# Side-chain replacements in a minibinder against a BrnT family toxin

The target is a bacterial BrnT family toxin.

Target sequence: MEIEWDEIKRFANLRKHGYDLAEAGMVFETPYLIDLDLRRDYGEDRWIVLGYLKGDLIVLVYTDRGEKARIISLRKATLKERRIYEKRITYRL

Starting binder sequence: SREERRLRREIQGAKETIQYLIAQNPGDASIRKKYRRFMVAIKDGVDLETVLRTGLEIIKEILAAQ

The two are predicted to dock like this:
Amino acid sequence: MEIEWDEIKRFANLRKHGYDLAEAGMVFETPYLIDLDLRRDYGEDRWIVLGYLKGDLIVLVYTDRGEKARIISLRKATLKERRIYEKRITYRL
Amino acid sequence: SREERRLRREIQGAKETIQYLIAQNPGDASIRKKYRRFMVAIKDGVDLETVLRTGLEIIKEILAAQ
């Protein structure tokens, strides 16, 4: 999967959450969970991914931009999200 | 009701199956488009039997394309 990002948002995400949007591609290389966010209608689909980045369980938000995934944010998963991941990812194996 | 709870469980299972298929095919936008259609059907309050049938047909379509 090819990714892109906004450089201003990349810096903001590093400052706020400590994760670099440019590294988001690694999340797709190990088992992850994905869902669609329908809480708002911005004219484009917004995807929520729960997976690993460098040993941390994280939440990745992206949208489709042609053939690329535009990375919106990366943050550490909460304890509740970790429990969801552990329950569902083991079931798939 | 008992029937309603059963249908909701089956709908959730179909949802999780399609989510799994998306994760196994990250470059396939057609699966994501089908999933969006299913999620819209759930949100719009279409009757539960119709929602379940939609999800199962989507799974069948995805698997047939494999």

Nothing here is measured in an assay: all structures and effects on binding are model predictions.

(1) The first candidate carries R36→K in the binder's second helix, where R36 rests against target L36 and forms a salt bridge with target D45. With this replacement, the binder is predicted to grip the target about as well as the starting design, which remains the baseline. Lysine keeps both contacts, suggesting that either positive side chain can serve.

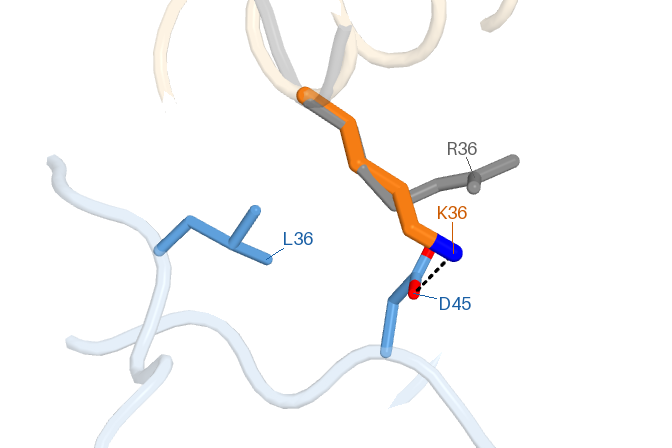
R36→K is shown with target L36 and D45, with the old side chain in gray, the new one in orange and target residues in blue. Here and below, any dashes link polar atoms that lie close in one sampled model; some don't hold up in repeat predictions, and the text doesn't count them.

(2) M39→R replaces a second-helix methionine that only grazes target D35 and L38. Carrying it, the binder forms a stronger predicted interaction than the baseline does, and becomes the new baseline. R39 makes a salt bridge with target D35, hydrogen-bonds to the backbone of target L36 and lies against target L38. These additions probably outweigh a lost contact between binder I22 and target W47.

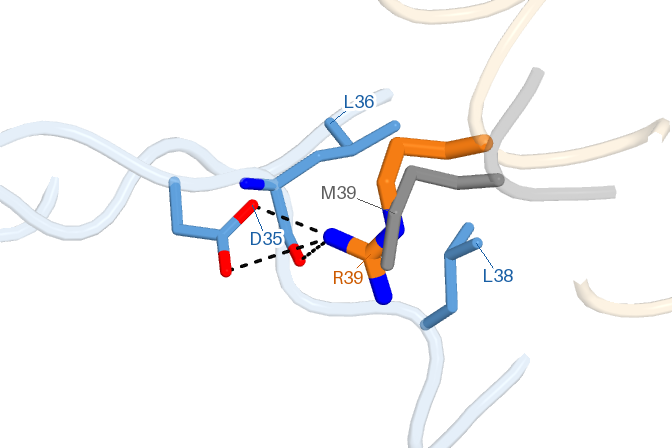
M39→R is shown with target D35, L36 and L38.

(3) R36→A shortens the side chain that meets target L36 and pairs with target D45. This variant loses predicted affinity and is set aside. Alanine scarcely reaches the target, and binder R39 loses its backbone hydrogen bond. The missing salt bridge is a likely cause, and new contacts between binder R32 and target Y62 do not appear to compensate.

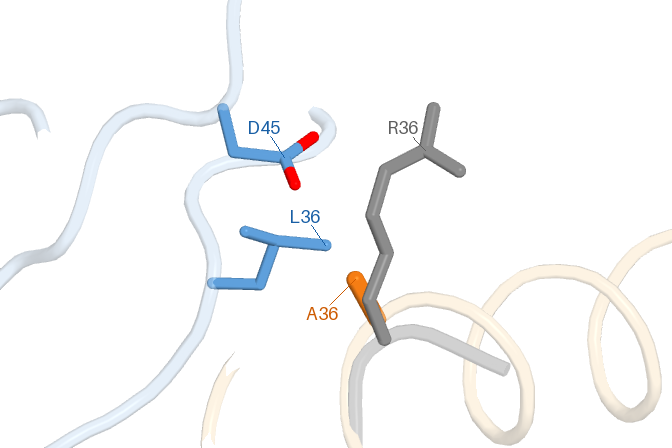
R36→A is shown with target L36 and D45.

(4) V40→M changes a second-helix valine that has no consistent contact with the target. The model suggests that affinity is higher than before, and M40 joins the baseline. The longer, flexible side chain reaches target L38, plausibly extending the hydrophobic contact beside binder R39.

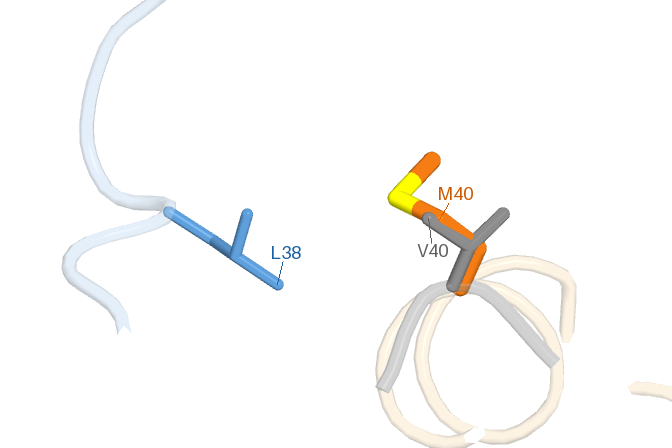
V40→M is shown with target L38.

(5) R36→G removes the side chain that lies against target L36 and pairs with target D45. In this model, the replacement appears to leave the binder far worse at binding, and the baseline stands. Glycine only brushes target L36, and both the salt bridge and the backbone hydrogen bond from binder R39 disappear. Its flexibility may also destabilize the helix.

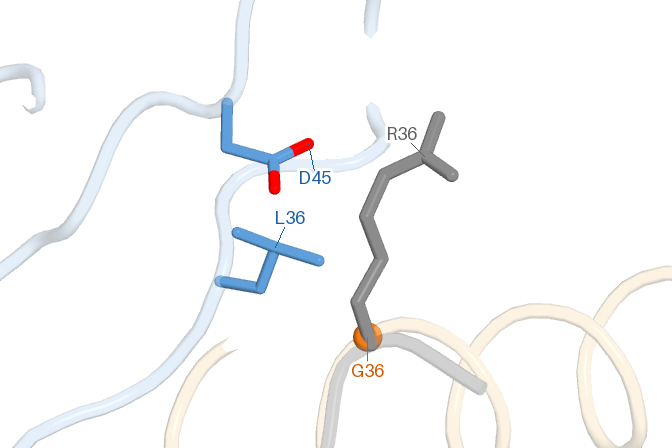
R36→G is shown with target L36 and D45.

(6) R39→M restores the original residue where arginine engages target D35, L36 and L38. With this replacement, the binder is expected to grip the target less well, so R39 stays. Methionine touches target L38 but supplies neither the salt bridge nor the hydrogen bond, which points to those polar contacts as arginine's advantage.

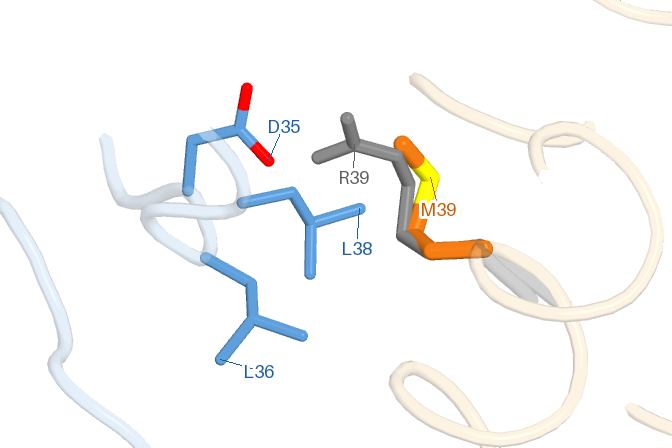
R39→M is shown with target D35, L36 and L38.

(7) I22→P alters a first-helix residue that sits against target I34. Carrying it, the binder forms a far weaker predicted interaction than the baseline does, and the candidate is dropped. The model cannot place this variant reliably on the target, so its contacts are unknown. Proline lacks the backbone amide hydrogen used in helical bonding and may distort the helix.

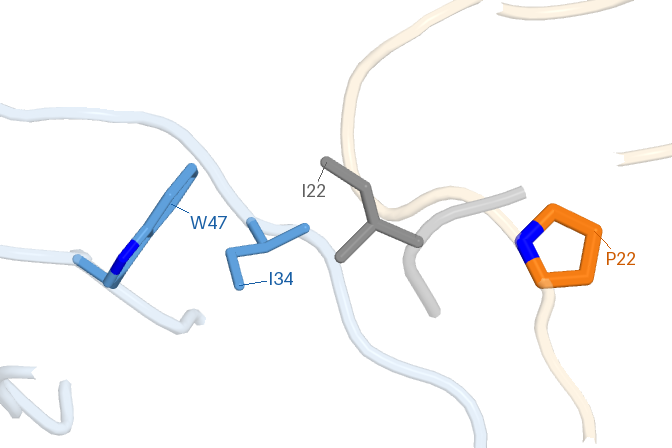
I22→P is overlaid on the baseline's pose, with target I34 and W47.

(8) E16→I replaces a first-helix glutamate that lies along target R88 and forms a salt bridge with it. The variant roughly keeps its predicted affinity, and the baseline is unchanged. Isoleucine contacts target Y91 instead, while binder T17 meets target L93. The new packing may offset the lost charge pair, or that pair may contribute little.

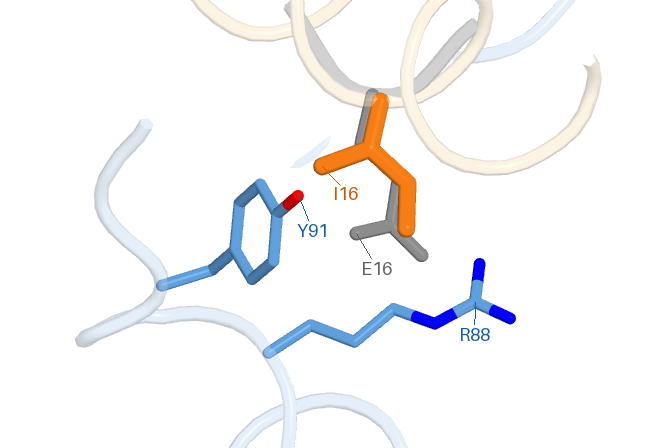
E16→I is shown with target R88 and Y91.

(9) Y35→F removes the hydroxyl from a second-helix tyrosine that hydrogen-bonds to target D35 and rests against target D35 and W47. The model suggests that this leaves affinity lower than before, so Y35 stays. The ring keeps its packing, but the hydrogen bond is gone, as are those from binder Q19 to target D35 and from binder R39 to target L36. The hydroxyl may therefore help organize a wider polar network.

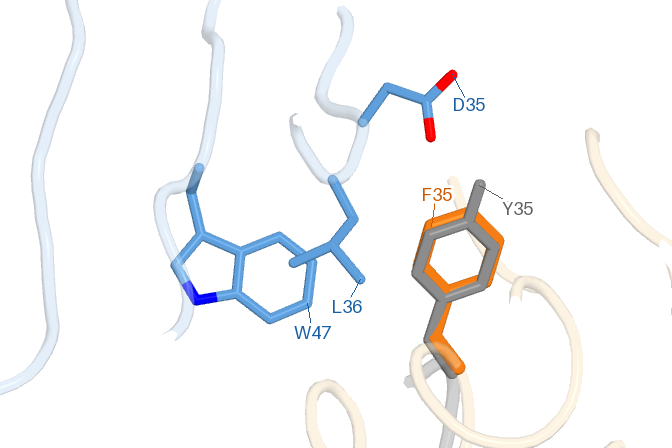
Y35→F is shown with target D35, L36 and W47.

(10) A23→F enlarges a first-helix residue that touches target Y32. In this model, the binder appears worse at binding, and the replacement is not kept. Phenylalanine reaches target P31, Y32 and R92, yet binder R39 loses its backbone hydrogen bond. The bulky ring may shift the binder enough to impair the fit elsewhere.

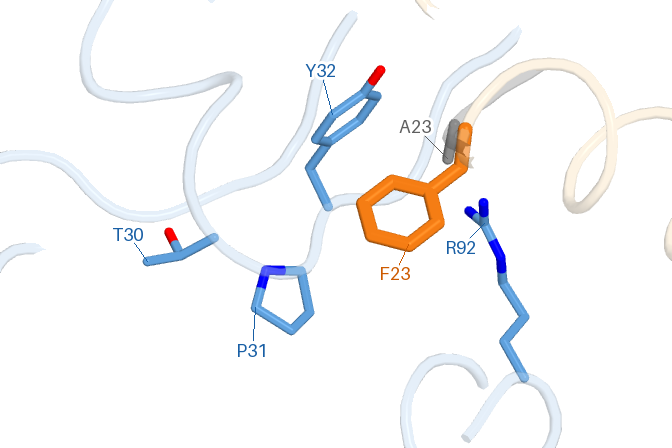
A23→F is shown with target T30, P31, Y32 and R92.

(11) R36→Q puts a neutral amide where arginine contacts target L36 and pairs with target D45. With it, the binder's predicted grip is far worse, and the baseline retains R36. Glutamine touches both residues, but a hydrogen bond takes the place of the salt bridge, and binder R39 again loses its backbone bond. Positive charge seems to matter here, although the contacts do not explain why glutamine costs more than alanine.

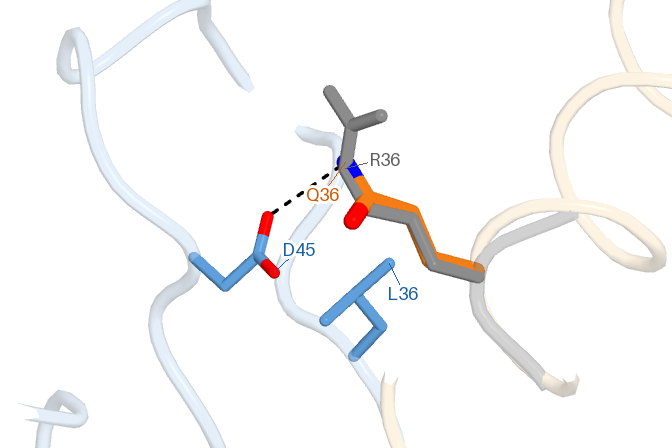
R36→Q is shown with target L36 and D45.

(12) R32→W replaces a second-helix arginine that lies against target W47 and forms a salt bridge with target D64. Carrying it, the binder forms a much weaker computed interaction than the baseline does, so R32 stays. No dependable bound arrangement emerges. Tryptophan cannot form the charge pair, and its rigid ring may fit poorly where a flexible chain lay.

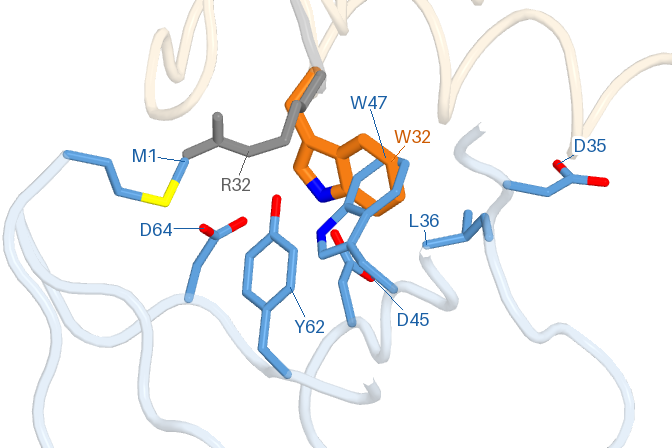
R32→W is overlaid on the baseline's pose, with target M1, D35, L36, D45, W47, Y62 and D64.

(13) R39→F puts an aromatic ring where arginine bonds to target D35 and the backbone of target L36, and touches target L38. The variant suffers a large loss of predicted affinity and is discarded. Phenylalanine rests on target L36 and L38 without either polar bond, and binder M40 loses contact with target L38. That further loss may explain why it fares worse than methionine.

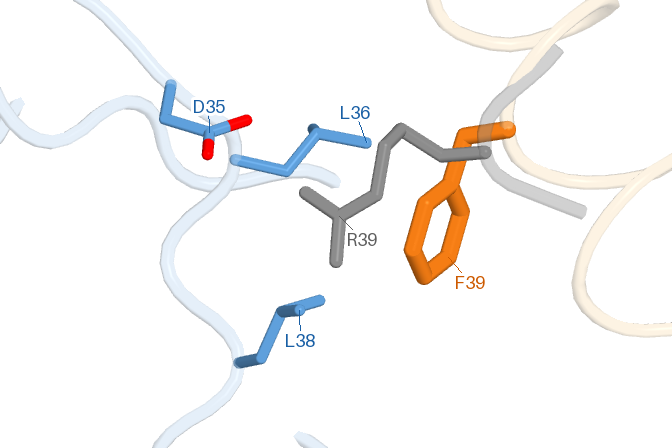
R39→F is shown with target D35, L36 and L38.

(14) Y20→W exchanges aromatic residues in the first helix, where tyrosine lies against target R92. The model suggests that affinity stays about where it was, and the baseline keeps Y20. Tryptophan makes the same contact, so the larger ring apparently adds little.

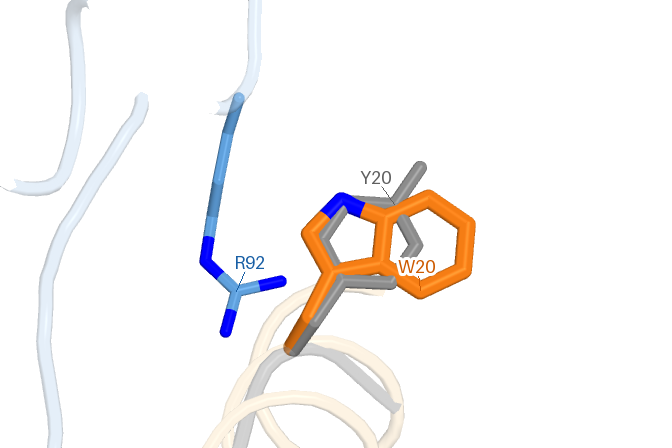
Y20→W is shown with target R92.

(15) I22→L moves the branch point of the side chain that touches target I34. In this model, the binder appears no better or worse at binding, and I22 is retained. Leucine contacts both target I34 and W47. Either aliphatic residue seems to suit this hydrophobic patch, and the added contact brings no evident benefit.

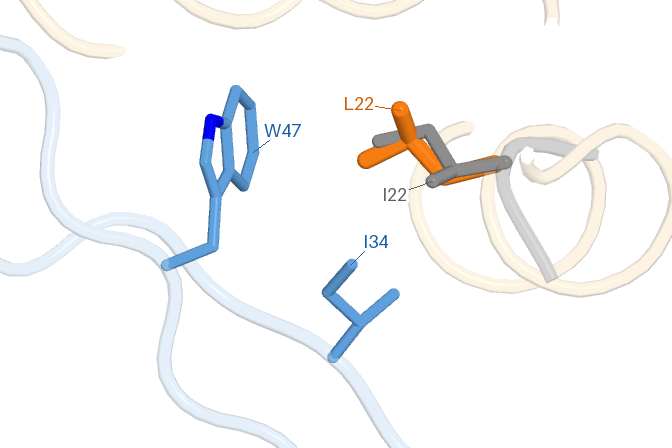
I22→L is shown with target I34 and W47.

(16) A23→V adds two methyl groups to the residue facing target Y32. With this replacement, the binder is predicted to grip the target better, and it becomes the baseline. Valine touches target Y32 and I34, while binder I22 regains target W47 and binder Y35 regains target L36. A modest increase in size probably fills space that phenylalanine overfills.

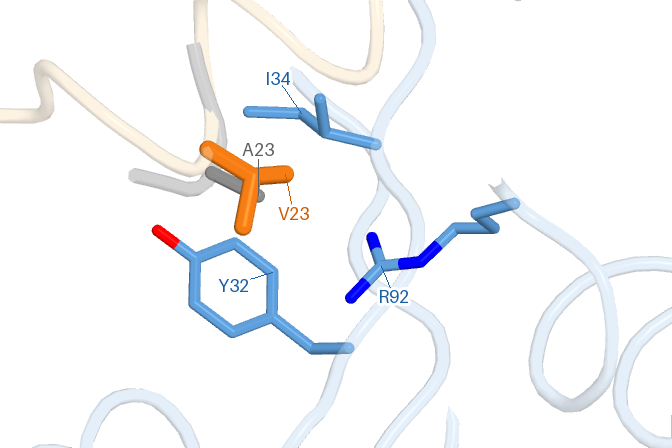
A23→V is shown with target Y32, I34 and R92.

(17) E16→Y replaces the glutamate paired with target R88. The variant keeps about the same predicted affinity, and the baseline stands. Tyrosine lies against target R88 without a salt bridge. Together with the isoleucine result, this suggests that the charge is dispensable when other packing is available.

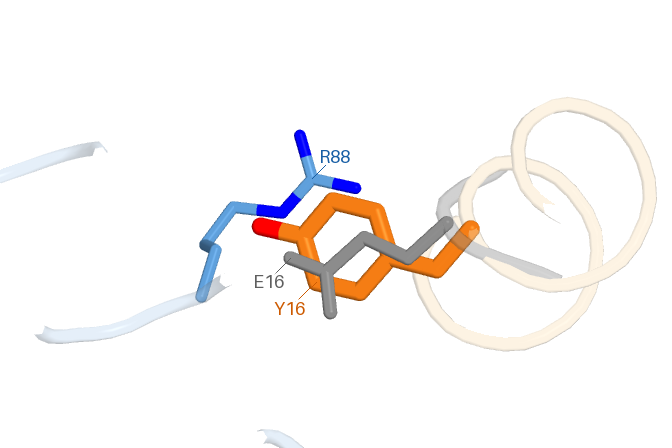
E16→Y is shown with target R88.

The best design overall carries M39→R + V40→M + A23→V. It is predicted to bind far better than the starting design, and its interface is modelled with confidence.

Final binder sequence: SREERRLRREIQGAKETIQYLIVQNPGDASIRKKYRRFRMAIKDGVDLETVLRTGLEIIKEILAAQ

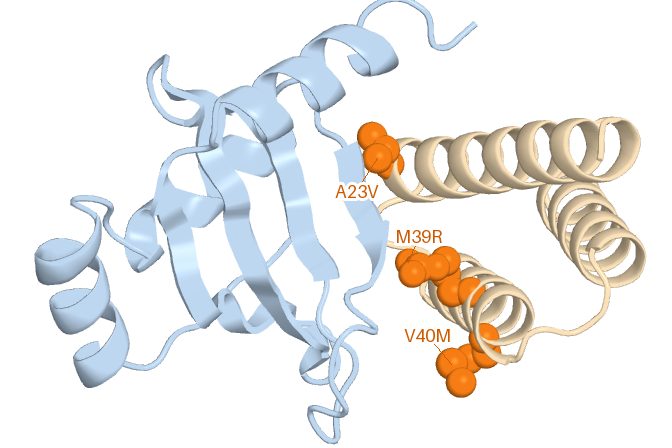
The final complex is shown with the target in pale blue, the binder in pale orange and the side chains that differ from the start as orange spheres.

The predictions favor a binder whose second helix offers long, positive side chains to the target's aspartates: R32 for target D64, arginine or lysine at position 36 for target D45, and R39 for target D35 and the neighboring backbone. They also favor tyrosine at binder position 35, whose hydroxyl joins binder K15 and Q19 around target D35, although those two residues are untested.

Around these polar contacts, the model prefers hydrophobic side chains of suitable size: isoleucine or leucine at binder position 22 for target I34 and W47, valine at 23 for target Y32 and I34, and methionine at 40 for target L38. Binder positions 16 and 20 tolerate the replacements tried. The predictions argue against giving the binder neutral residues at 36 or 39, tryptophan at 32, phenylalanine at 23 or 35, or proline at 22.